Sequence variants of an antibody Fv against a cyanobacterial ricin B lectin domain protein

The target is a ricin B lectin domain-containing protein from Cyanophyceae, and the sequence used here may be one domain of it. The site spans several strands, neighboring loops and a short helical stretch, and presents both charged and hydrophobic side chains.

Target sequence: MPTLNGSYILKAEGAPTGVIDGKVYALLFEEQQSPEKWAITPVPASNEGVVTIQTSDRSKAWTVSSDQEQEQITVEGLNSNSPAPNQVFRIVWPEPDENRLIQLLTNSSSYGIGRNRIEDRSLLPKRIVSRPDGTEIPVWVCEALR

Starting antibody Fv: VH: QVQLQESGPGLVKPSETLSLTCTVSGFSVKDYIWHWVRQAPGKGLEWLGVIDVDGRTTYNTPFTSRLTISVDTSKNQFSLKLSSVTAADTAVYYCARKSSSYFEHWGQGTLVTVSS VL: EIVLTQSPDFQSVTPKEKVTITCRASQSVYYDLHWYQQKPDQSPKLLIKHVSFLQSGIPSRFSGSGSGTDFTLTINSLEAEDAATYYCQQGSVVTTTFGQGTKLEIK

The predicted pose of the binder on its target:
């Protein structure tokens, strides 16, 4: 399966994602904020599907500050030559013939990444977090731009 | 399992307010966001709006001046009021809950006729 | 505002034939395009989510395809019970738009 490499819209269970105050959120009202066009790059000399996910200007990258469940994904500065271990993520393809549907995992402990389910009761933006171990791993829709 | 049941008057006079209630069982109304959808006879599905636990709402644009959606957590219900109705508001009204961006749970629907 | 336009509005069909229904969006909806079946006097029933993912319990003769603005629902070898109205739907967790519907009747 070819890994992701390029510019993408990433949707967490129907909601595109972007950055609010340095943190990754699922966005419910696009007229207030445009989705981020995520730059996804394979990490050289690593296992297939290991990537960095950066803001469109490549100035910041998805970061999980600790290797624990229920940690919100942030965007932080990136050393482009040597991404930190908490700034690399694994892509899994739940359907072998469908590369537009992916699962995202923290690289070290393999926590699924998705919306904070407690916030499903609200119309406010949803935090994107490392999900509790043993819970269903959410499926994301990724749309290649161009 | 999860069940959604619409209730309310089947006949409403023009210029009056249409009022419907959706009773939720199998889940707590306070734990999800809830939708109303309608379907005029022989016509397609039309989304009306959505409400969350804190009473925040979003309404489809044509209805913003006439539609009120509310939630009553003590009765495990949410409700719809549509003011100043005309014959064009005759429809089957559904309450529904989404999973992700698609509707997975629907009520049975209740027909409301607007007639003198 | 996103408009979904289905084609055809109506089709008279013969059992065991292949049937295709199209849905065209006025702007890209990515993969948030879903299909519903509605039989007379019943609530809509989810058939296919995210363009091509068959809902649990739906027969494999149903399939979906497409991307961006152009989407297709296919019934491979139609059965009499498939006579119904079919809707495409796009939206987010909040907002929703439906196509106008496609009615299939048995010849």
């Amino acid at each position: 399966m070819p890994t992701l490499n390029g510019s993408y819209i990433l949707k967490a269970e129907g909601a595109p994602t972007g950055v609010i105050d340095g943190k990754v959120y699922a966005l419910l009202f696009e007229e207030q904020q445009s989705p981020e066009k995520w730059a996804i790059t394979p990490v050289p000399a690593s296992n297939e599907g290991v990537v960095t996910i950066q803001t469109s200007d490549r100035s910041k990258a998805w970061t999980v500050s600790s290797d624990q469940e229920q940690e919100q994904i942030t965007v932080e500065g990136l050393n482009s030559n040597s991404p930190a271990p908490n700034q690399v993520f694994r892509i899994v393809w739940p359907e072998p013939d469908e590369n537009r549907l992916i699962q995202l995992l923290t690289n070290s402990s393999s926590y699924g990444i998705g919306r904070n389910r407690i916030e499903d009761r609200s119309l406010l933006p949803k935090r994107i977090v490392s999900r509790p171990d043993g819970t269903e791993i959410p499926v994301w829709v990724c749309e290649a731009l161009r | 399992q999860v069940q959604l049941q619409e209730s309310g008057p089947g006949l409403v006079k023009p210029s009056e307010t249409l009022s419907l209630t959706c009773t939720v069982s199998g889940f707590s109304v306070k734990d999800y966001i809830w939708h109303w959808v309608r379907q005029a006879p022989g016509k397609g599905l039309e989304w009306l709006g959505v409400i969350d636990v804190d009473g925040r709402t979003t309404y489809n644009t044509p209805f913003t001046s006439r539609l009120t959606i509310s939630v009553d957590t003590s009765k495990n219900q949410f409700s719809l009021k549509l003011s100043s109705v005309t014959a064009a508001d005759t429809a089957v009204y559904y309450c529904a809950r989404k999973s992700s961006s698609y509707f997975e749970h629907w009520g049975q629907g209740t027909l409301v006729t607007v007639s003198s | 505002e996103i408009v979904l336009t289905q084609s055809p509005d109506f089709q008279s069909v013969t059992p065991k034939e292949k049937v295709t229904i199209t849905c065209r969006a006025s702007q890209s909806v990515y993969y948030d395009l879903h299909w519903y079946q509605q039989k007379p006097d019943q609530s809509p029933k989810l058939l296919i989510k995210h363009v091509s993912f068959l809902q649990s319990g739906i027969p494999s003769r149903f399939s979906g395809s497409g991307s961006g603005t152009d989407f297709t629902l296919t019934i491979n070898s139609l059965e009499a019970e498939d006579a119904a109205t079919y809707y495409c739907q796009q939206g987010s967790v909040v907002t929703t738009t439906f196509g106008q519907g496609t009615k299939l009747e048995i010849k």

Every structure and binding effect described here is a computational prediction, not a measurement. Binder residues carry the prefix H: for the heavy chain or L: for the light chain, and target residues have no prefix. Numbering is sequential along each chain. Each trial mutates the incumbent, the best design so far, and is compared with it.

In trial 1, the likely effect of L:Y31I with L:V94Y is that binding gets weaker. In the starting design, L:Y31 in CDR-L1 hydrogen bonds to R100 and lies against R100 and V141, while L:V94 in CDR-L3 meets the hydrophobic group of L28, F29 and L123. The variant cannot be placed reliably on the target. Isoleucine lacks the hydroxyl, and tyrosine may crowd the hydrophobic group, but the two effects cannot be separated. Neither mutation is kept.

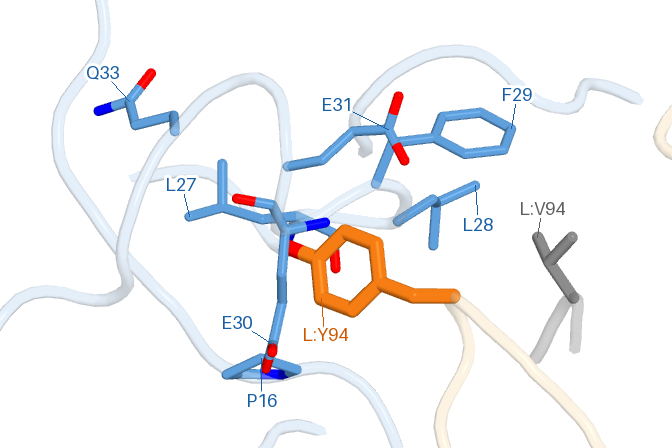
L:V94Y laid onto the earlier design's pose near L28, F29 and E30, with the old side chain gray, the new one orange and target residues blue. Dashes in these pictures mark polar contacts in a single prediction; the discussion ignores those that don't recur across predictions.

With L:F53I applied in trial 2, predicted binding is greatly enhanced. This CDR-L2 position contacts E95 and L101 with either side chain. Elsewhere, L:H50 comes to rest against L101 and L:V93 gains a backbone-to-backbone hydrogen bond with G14, while L:Y31 loses its hydrogen bond to R100. Replacing the ring with a smaller hydrophobic group may let the light chain settle more closely. The variant becomes the incumbent.

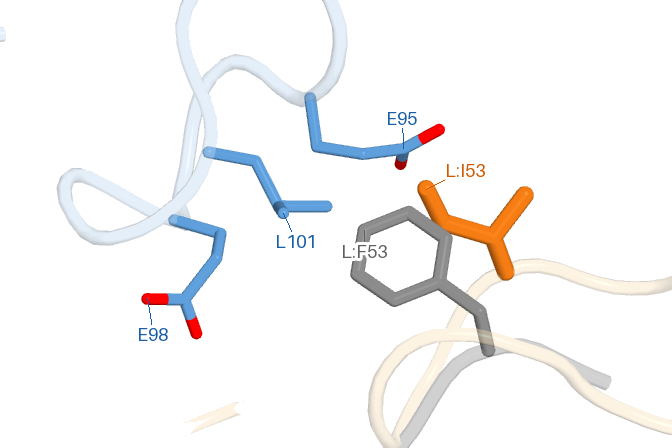
L:F53I with target residues E95, E98 and L101.

With H:K30R and H:S99D in trial 3, the binder is predicted to grip the target worse. Either residue at H:30 only grazes R121, and the backbone at H:99 in CDR-H3 keeps its hydrogen bond to R115, with no salt bridge from the new aspartate. H:Y32 gains contact with D120, but the hydrogen bonds from L:G66 to R100 and from L:V93 to G14 disappear. The cost may therefore be indirect, and it cannot be assigned to either mutation. The incumbent stands.

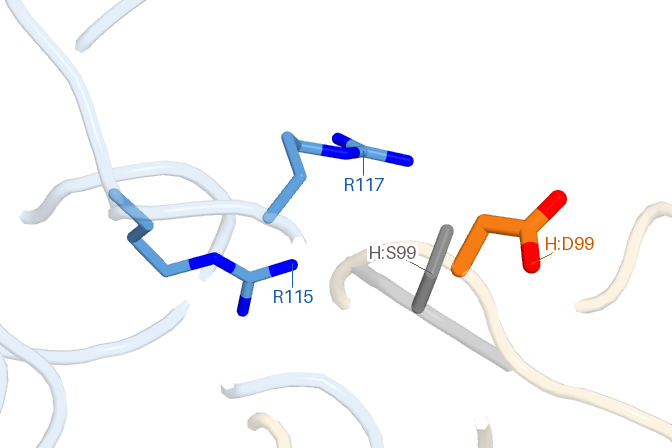
H:S99D with target residues R115 and R117.

In trial 4, the computed binding call for L:V94G is a large loss. In the incumbent, the valine sits against L28 and F29, whereas the glycine variant has no dependable bound model. Glycine removes the nonpolar side chain and frees the backbone, either of which could loosen CDR-L3. The valine stays.

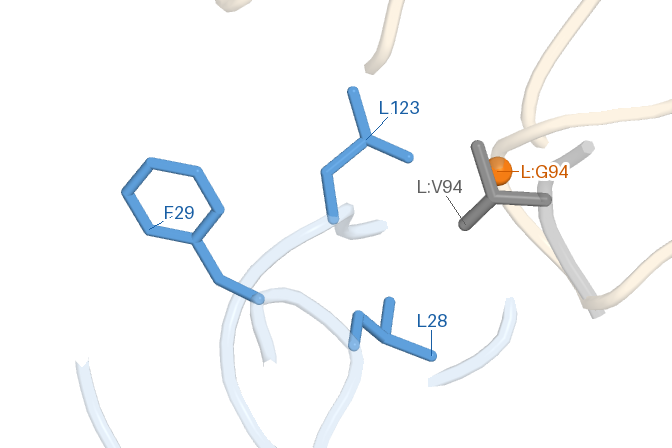
L:V94G with target residues L28, F29 and L123.

For H:D52K in trial 5, the predicted binding verdict is strongly unfavorable. H:D52 in CDR-H2 contacts S122 and L123 and hydrogen bonds to the L123 backbone. Lysine is longer, oppositely charged and unable to accept such a bond, which plausibly explains the result, although the variant's placement is too uncertain to show its contacts. The mutation is discarded.

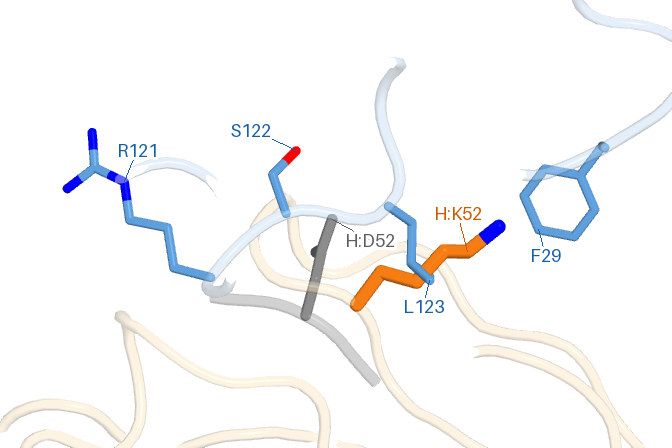
H:D52K laid onto the earlier design's pose near F29, R121, S122 and L123.

In trial 6, the likely effect of L:S92Y is that binding gets much weaker. The CDR-L3 serine makes only glancing contact with G14, and no reliable complex emerges with tyrosine. There may be no room for a ring here, even though the original side chain appears to do little. The serine is retained.

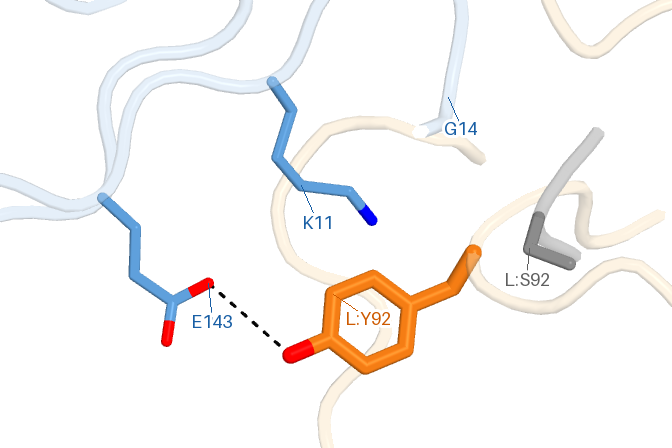
L:S92Y with target residues K11, G14 and E143.

With H:D52E applied in trial 7, binding is expected to be sharply reduced. The aspartate's fit against S122 and L123, including its bond to the L123 backbone, gives way to an unresolved binding mode. Glutamate preserves the charge and adds just one methylene group. Together with the lysine result, this suggests that the position needs aspartate's short reach and that negative charge is not enough. The incumbent is unchanged.

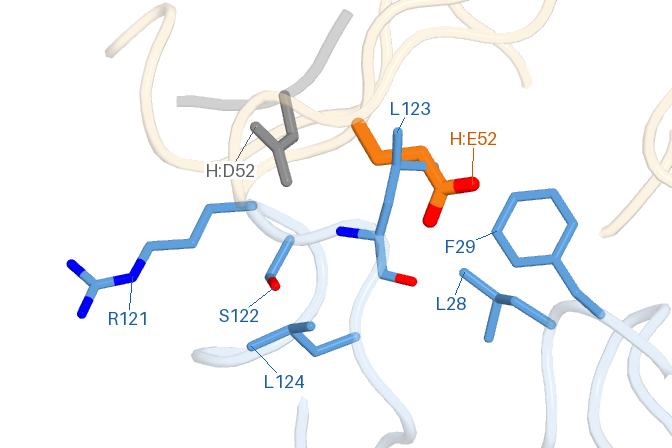
H:D52E laid onto the earlier design's pose near F29, S122, L123 and L124.

With H:I33V in trial 8, the binder is modelled to grip the target far worse. Both residues at this CDR-H1 position share a backbone hydrogen bond with D120 and lie against R121, S122 and L123. The losses occur elsewhere, in the hydrogen bonds from H:S99 to R115, L:G66 to R100 and L:V93 to G14. Local contacts do not explain the size of the effect, though removing one methyl group may shift how the whole Fv sits. Isoleucine stays.

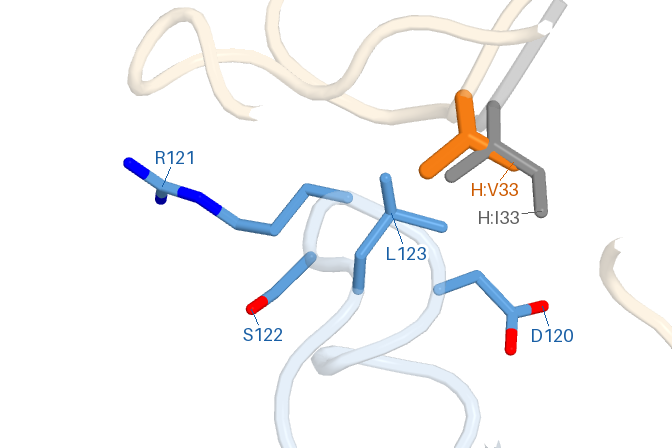
H:I33V with target residues D120, R121, S122 and L123.

In trial 9, the predicted binding call for L:Y31S is a large loss. In this incumbent, the tyrosine hydrogen bonds to E98 and spreads across E98, R100, L101 and V141. Serine also has a hydroxyl but is probably too short to cover that surface, and the variant yields no trustworthy placement. It is not carried forward.

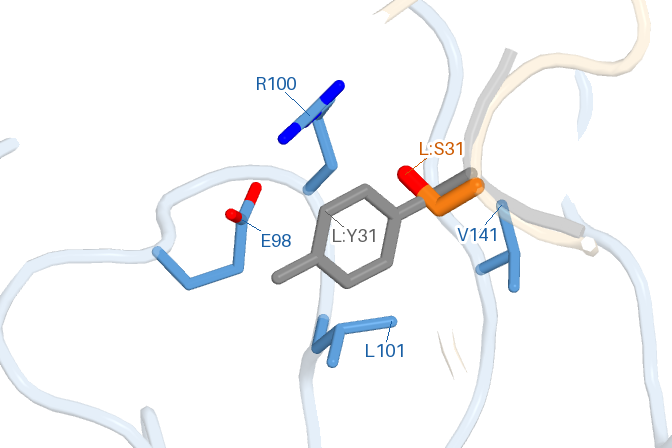
L:Y31S with target residues E98, R100, L101 and V141.

For H:Y32F with H:I33A in trial 10, the computed binding verdict is strongly unfavorable. H:Y32 only brushes D120 and R121, whereas H:I33 engages the stretch from D120 to L123. The new contacts cannot be modelled with confidence. Since even valine is costly at H:33, alanine is the likelier cause, although this trial does not isolate it. The pair is dropped.

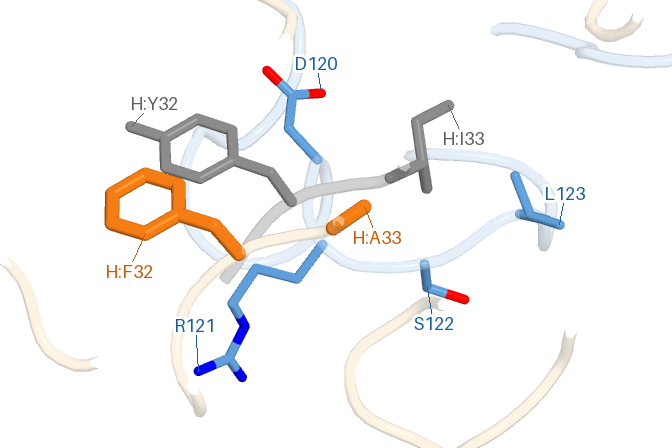
H:I33A and H:Y32F with target residues D120, R121, S122 and L123.

In trial 11, the likely effect of H:Y32F with L:D32E is that binding gets stronger. H:F32 remains at the margin of D120 and R121, as the tyrosine was. In CDR-L1, the salt bridge from L:D32 to K11 becomes a packing contact from L:E32, and L:G66 loses its backbone hydrogen bond to R100. These contacts do not account for the gain, and neither mutation can be credited alone. Both enter the incumbent.

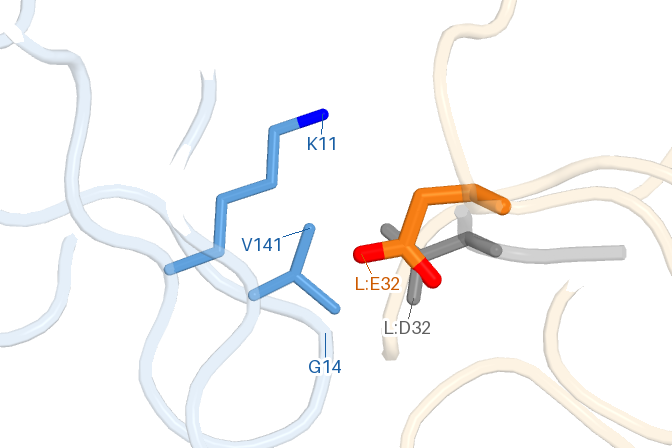
L:D32E with target residues K11, G14 and V141.

With H:K30S applied in trial 12, predicted binding is enhanced. This CDR-H1 position skims R121 before and after, while L:Y31 loses its hydrogen bond to E98 and its contacts with L101 and V141. The contacts offer no clear explanation. Removing a positive charge near R121 may ease repulsion, which would be compatible with the earlier result for the pair containing H:K30R. The variant becomes the incumbent.

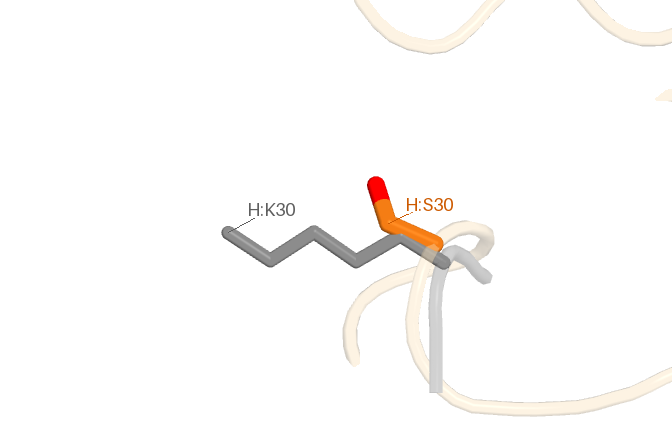
H:K30S, with no target residue close enough to be drawn.

With H:V53W in trial 13, the binder is expected to grip the target about the same. This CDR-H2 position keeps its backbone hydrogen bond and packing with R121, and tryptophan also reaches S122. There appears to be room for a large side chain, but the added contact brings no evident benefit. The incumbent keeps valine.

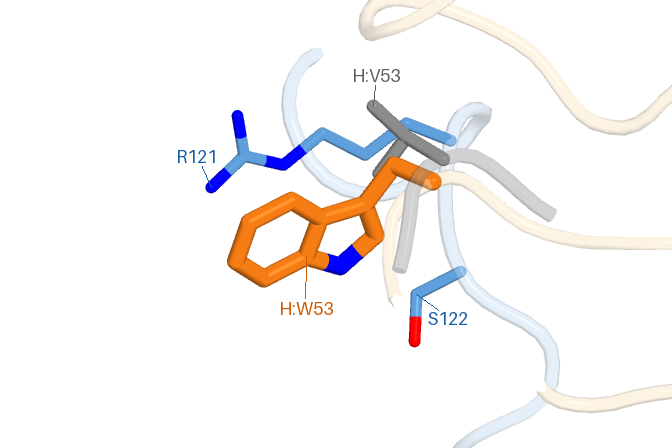
H:V53W with target residues R121 and S122.

In trial 14, the computed binding call for H:I33E with H:S99T is a large loss. In the incumbent, H:I33 lies along D120 to L123 and the H:S99 backbone bonds to R115, but the variant has no well-defined position on the target. A carboxylate probably suits the nonpolar packing at H:33 poorly, although the branched threonine may also contribute. Neither mutation is kept.

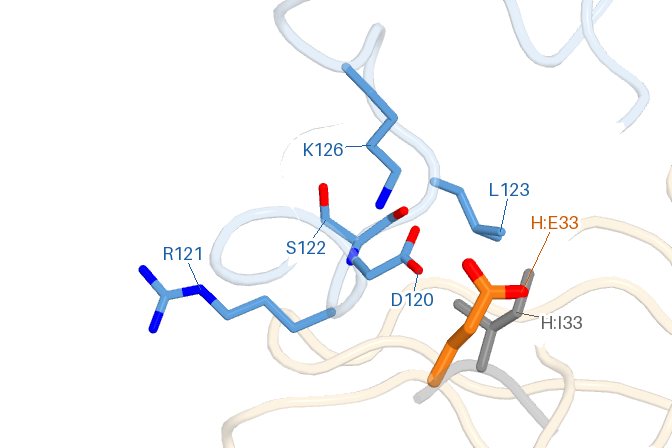
H:I33E with target residues D120, R121, S122, L123 and K126.

For H:I33L with H:R56Y in trial 15, the predicted binding verdict is strongly unfavorable. Leucine still meets S122 and L123 but loses the R121 contact and the backbone bond with D120. In CDR-H2, H:R56 rests against L124, whereas tyrosine only grazes L123. H:V50 also loses L123. New contacts from H:S100 to E13 and from L:Y30 to R100 and V141 apparently do not compensate. Both mutated positions lose contacts, so either could be responsible, and the incumbent stands.

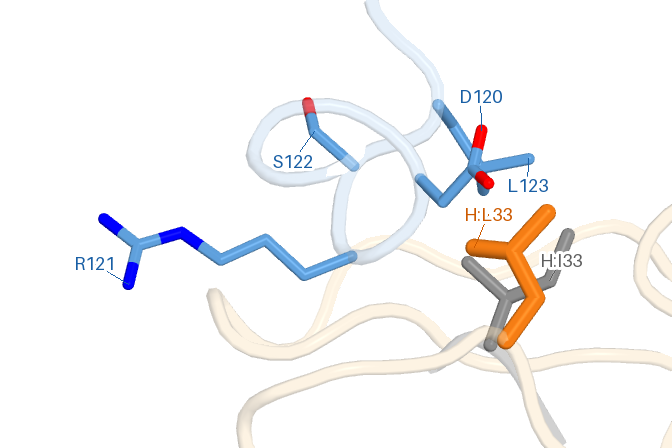
H:I33L with target residues D120, R121, S122 and L123.

In trial 16, the likely effect of H:S30K with H:R56Y is that binding gets much weaker. Lysine returns to the edge of R121, undoing a favorable mutation, and tyrosine again trades the L124 contact for a marginal one with L123. Meanwhile, L:Y31 regains L101 and V141, and L:H50 reaches V139. The reversion probably explains part of the decline, and losing L124 may add to it. The pair is discarded.

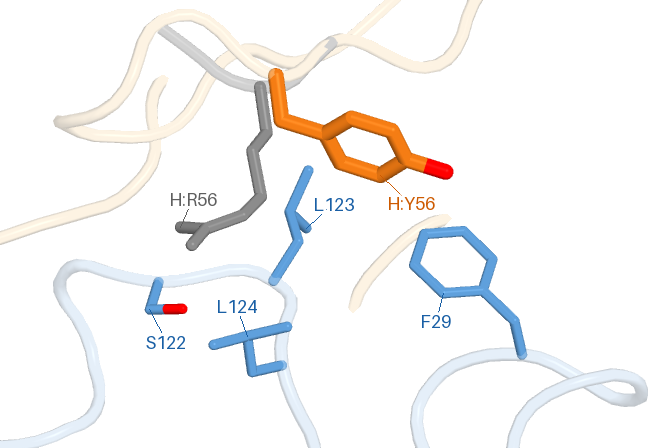
H:R56Y with target residues F29, S122, L123 and L124.

With H:V53G and H:T58A applied in trial 17, binding is expected to be reduced. Glycine keeps the backbone bond with R121 but loses the packing against it, while alanine at H:58 still touches F29. H:D54 gains a salt bridge with R121, and L:Y31 a hydrogen bond to E98. Lost packing or a more flexible CDR-H2 may outweigh these additions, though the mutations are not separated. Neither is carried forward.

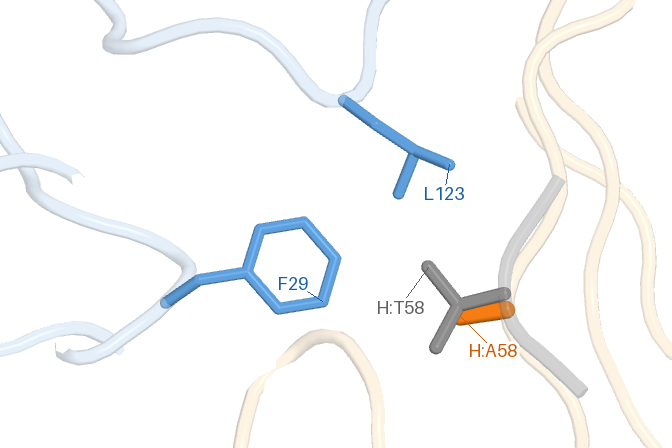
H:T58A with target residues F29 and L123.

The best design overall comes from trial 12. It carries L:F53I, H:Y32F, L:D32E and H:K30S, has a confidently modelled interface, and is predicted to bind far better than the starting design.

Final sequence: VH: QVQLQESGPGLVKPSETLSLTCTVSGFSVSDFIWHWVRQAPGKGLEWLGVIDVDGRTTYNTPFTSRLTISVDTSKNQFSLKLSSVTAADTAVYYCARKSSSYFEHWGQGTLVTVSS VL: EIVLTQSPDFQSVTPKEKVTITCRASQSVYYELHWYQQKPDQSPKLLIKHVSILQSGIPSRFSGSGSGTDFTLTINSLEAEDAATYYCQQGSVVTTTFGQGTKLEIK

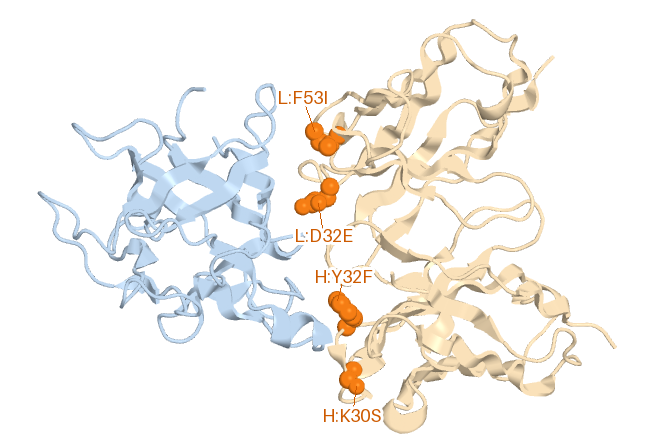
The whole final complex, with the target pale blue, the binder pale orange and the side chains that differ from the start as orange spheres.

The predictions favor a heavy chain closely fitted to the target stretch from D120 to L124. That means isoleucine at H:33 and a short hydrogen bond acceptor, aspartate, at H:52, where even valine and glutamate, respectively, are costly. Arginine at H:56 appears preferable to tyrosine beside L124, on evidence from paired mutations. H:53 accepts valine or tryptophan against R121, and H:30 does better with a small neutral serine than with lysine.

On the light chain, the predictions favor tyrosine at L:31 against R100, a compact hydrophobic isoleucine at L:53 against E95 and L101, a small serine at L:92, and valine at L:94 against L28 and F29. H:F32 and L:E32 are supported only as a pair. The changes to avoid are altering the length or charge of H:I33 and H:D52, cutting back L:Y31 or L:V94, and placing an aromatic ring at L:53 or L:92.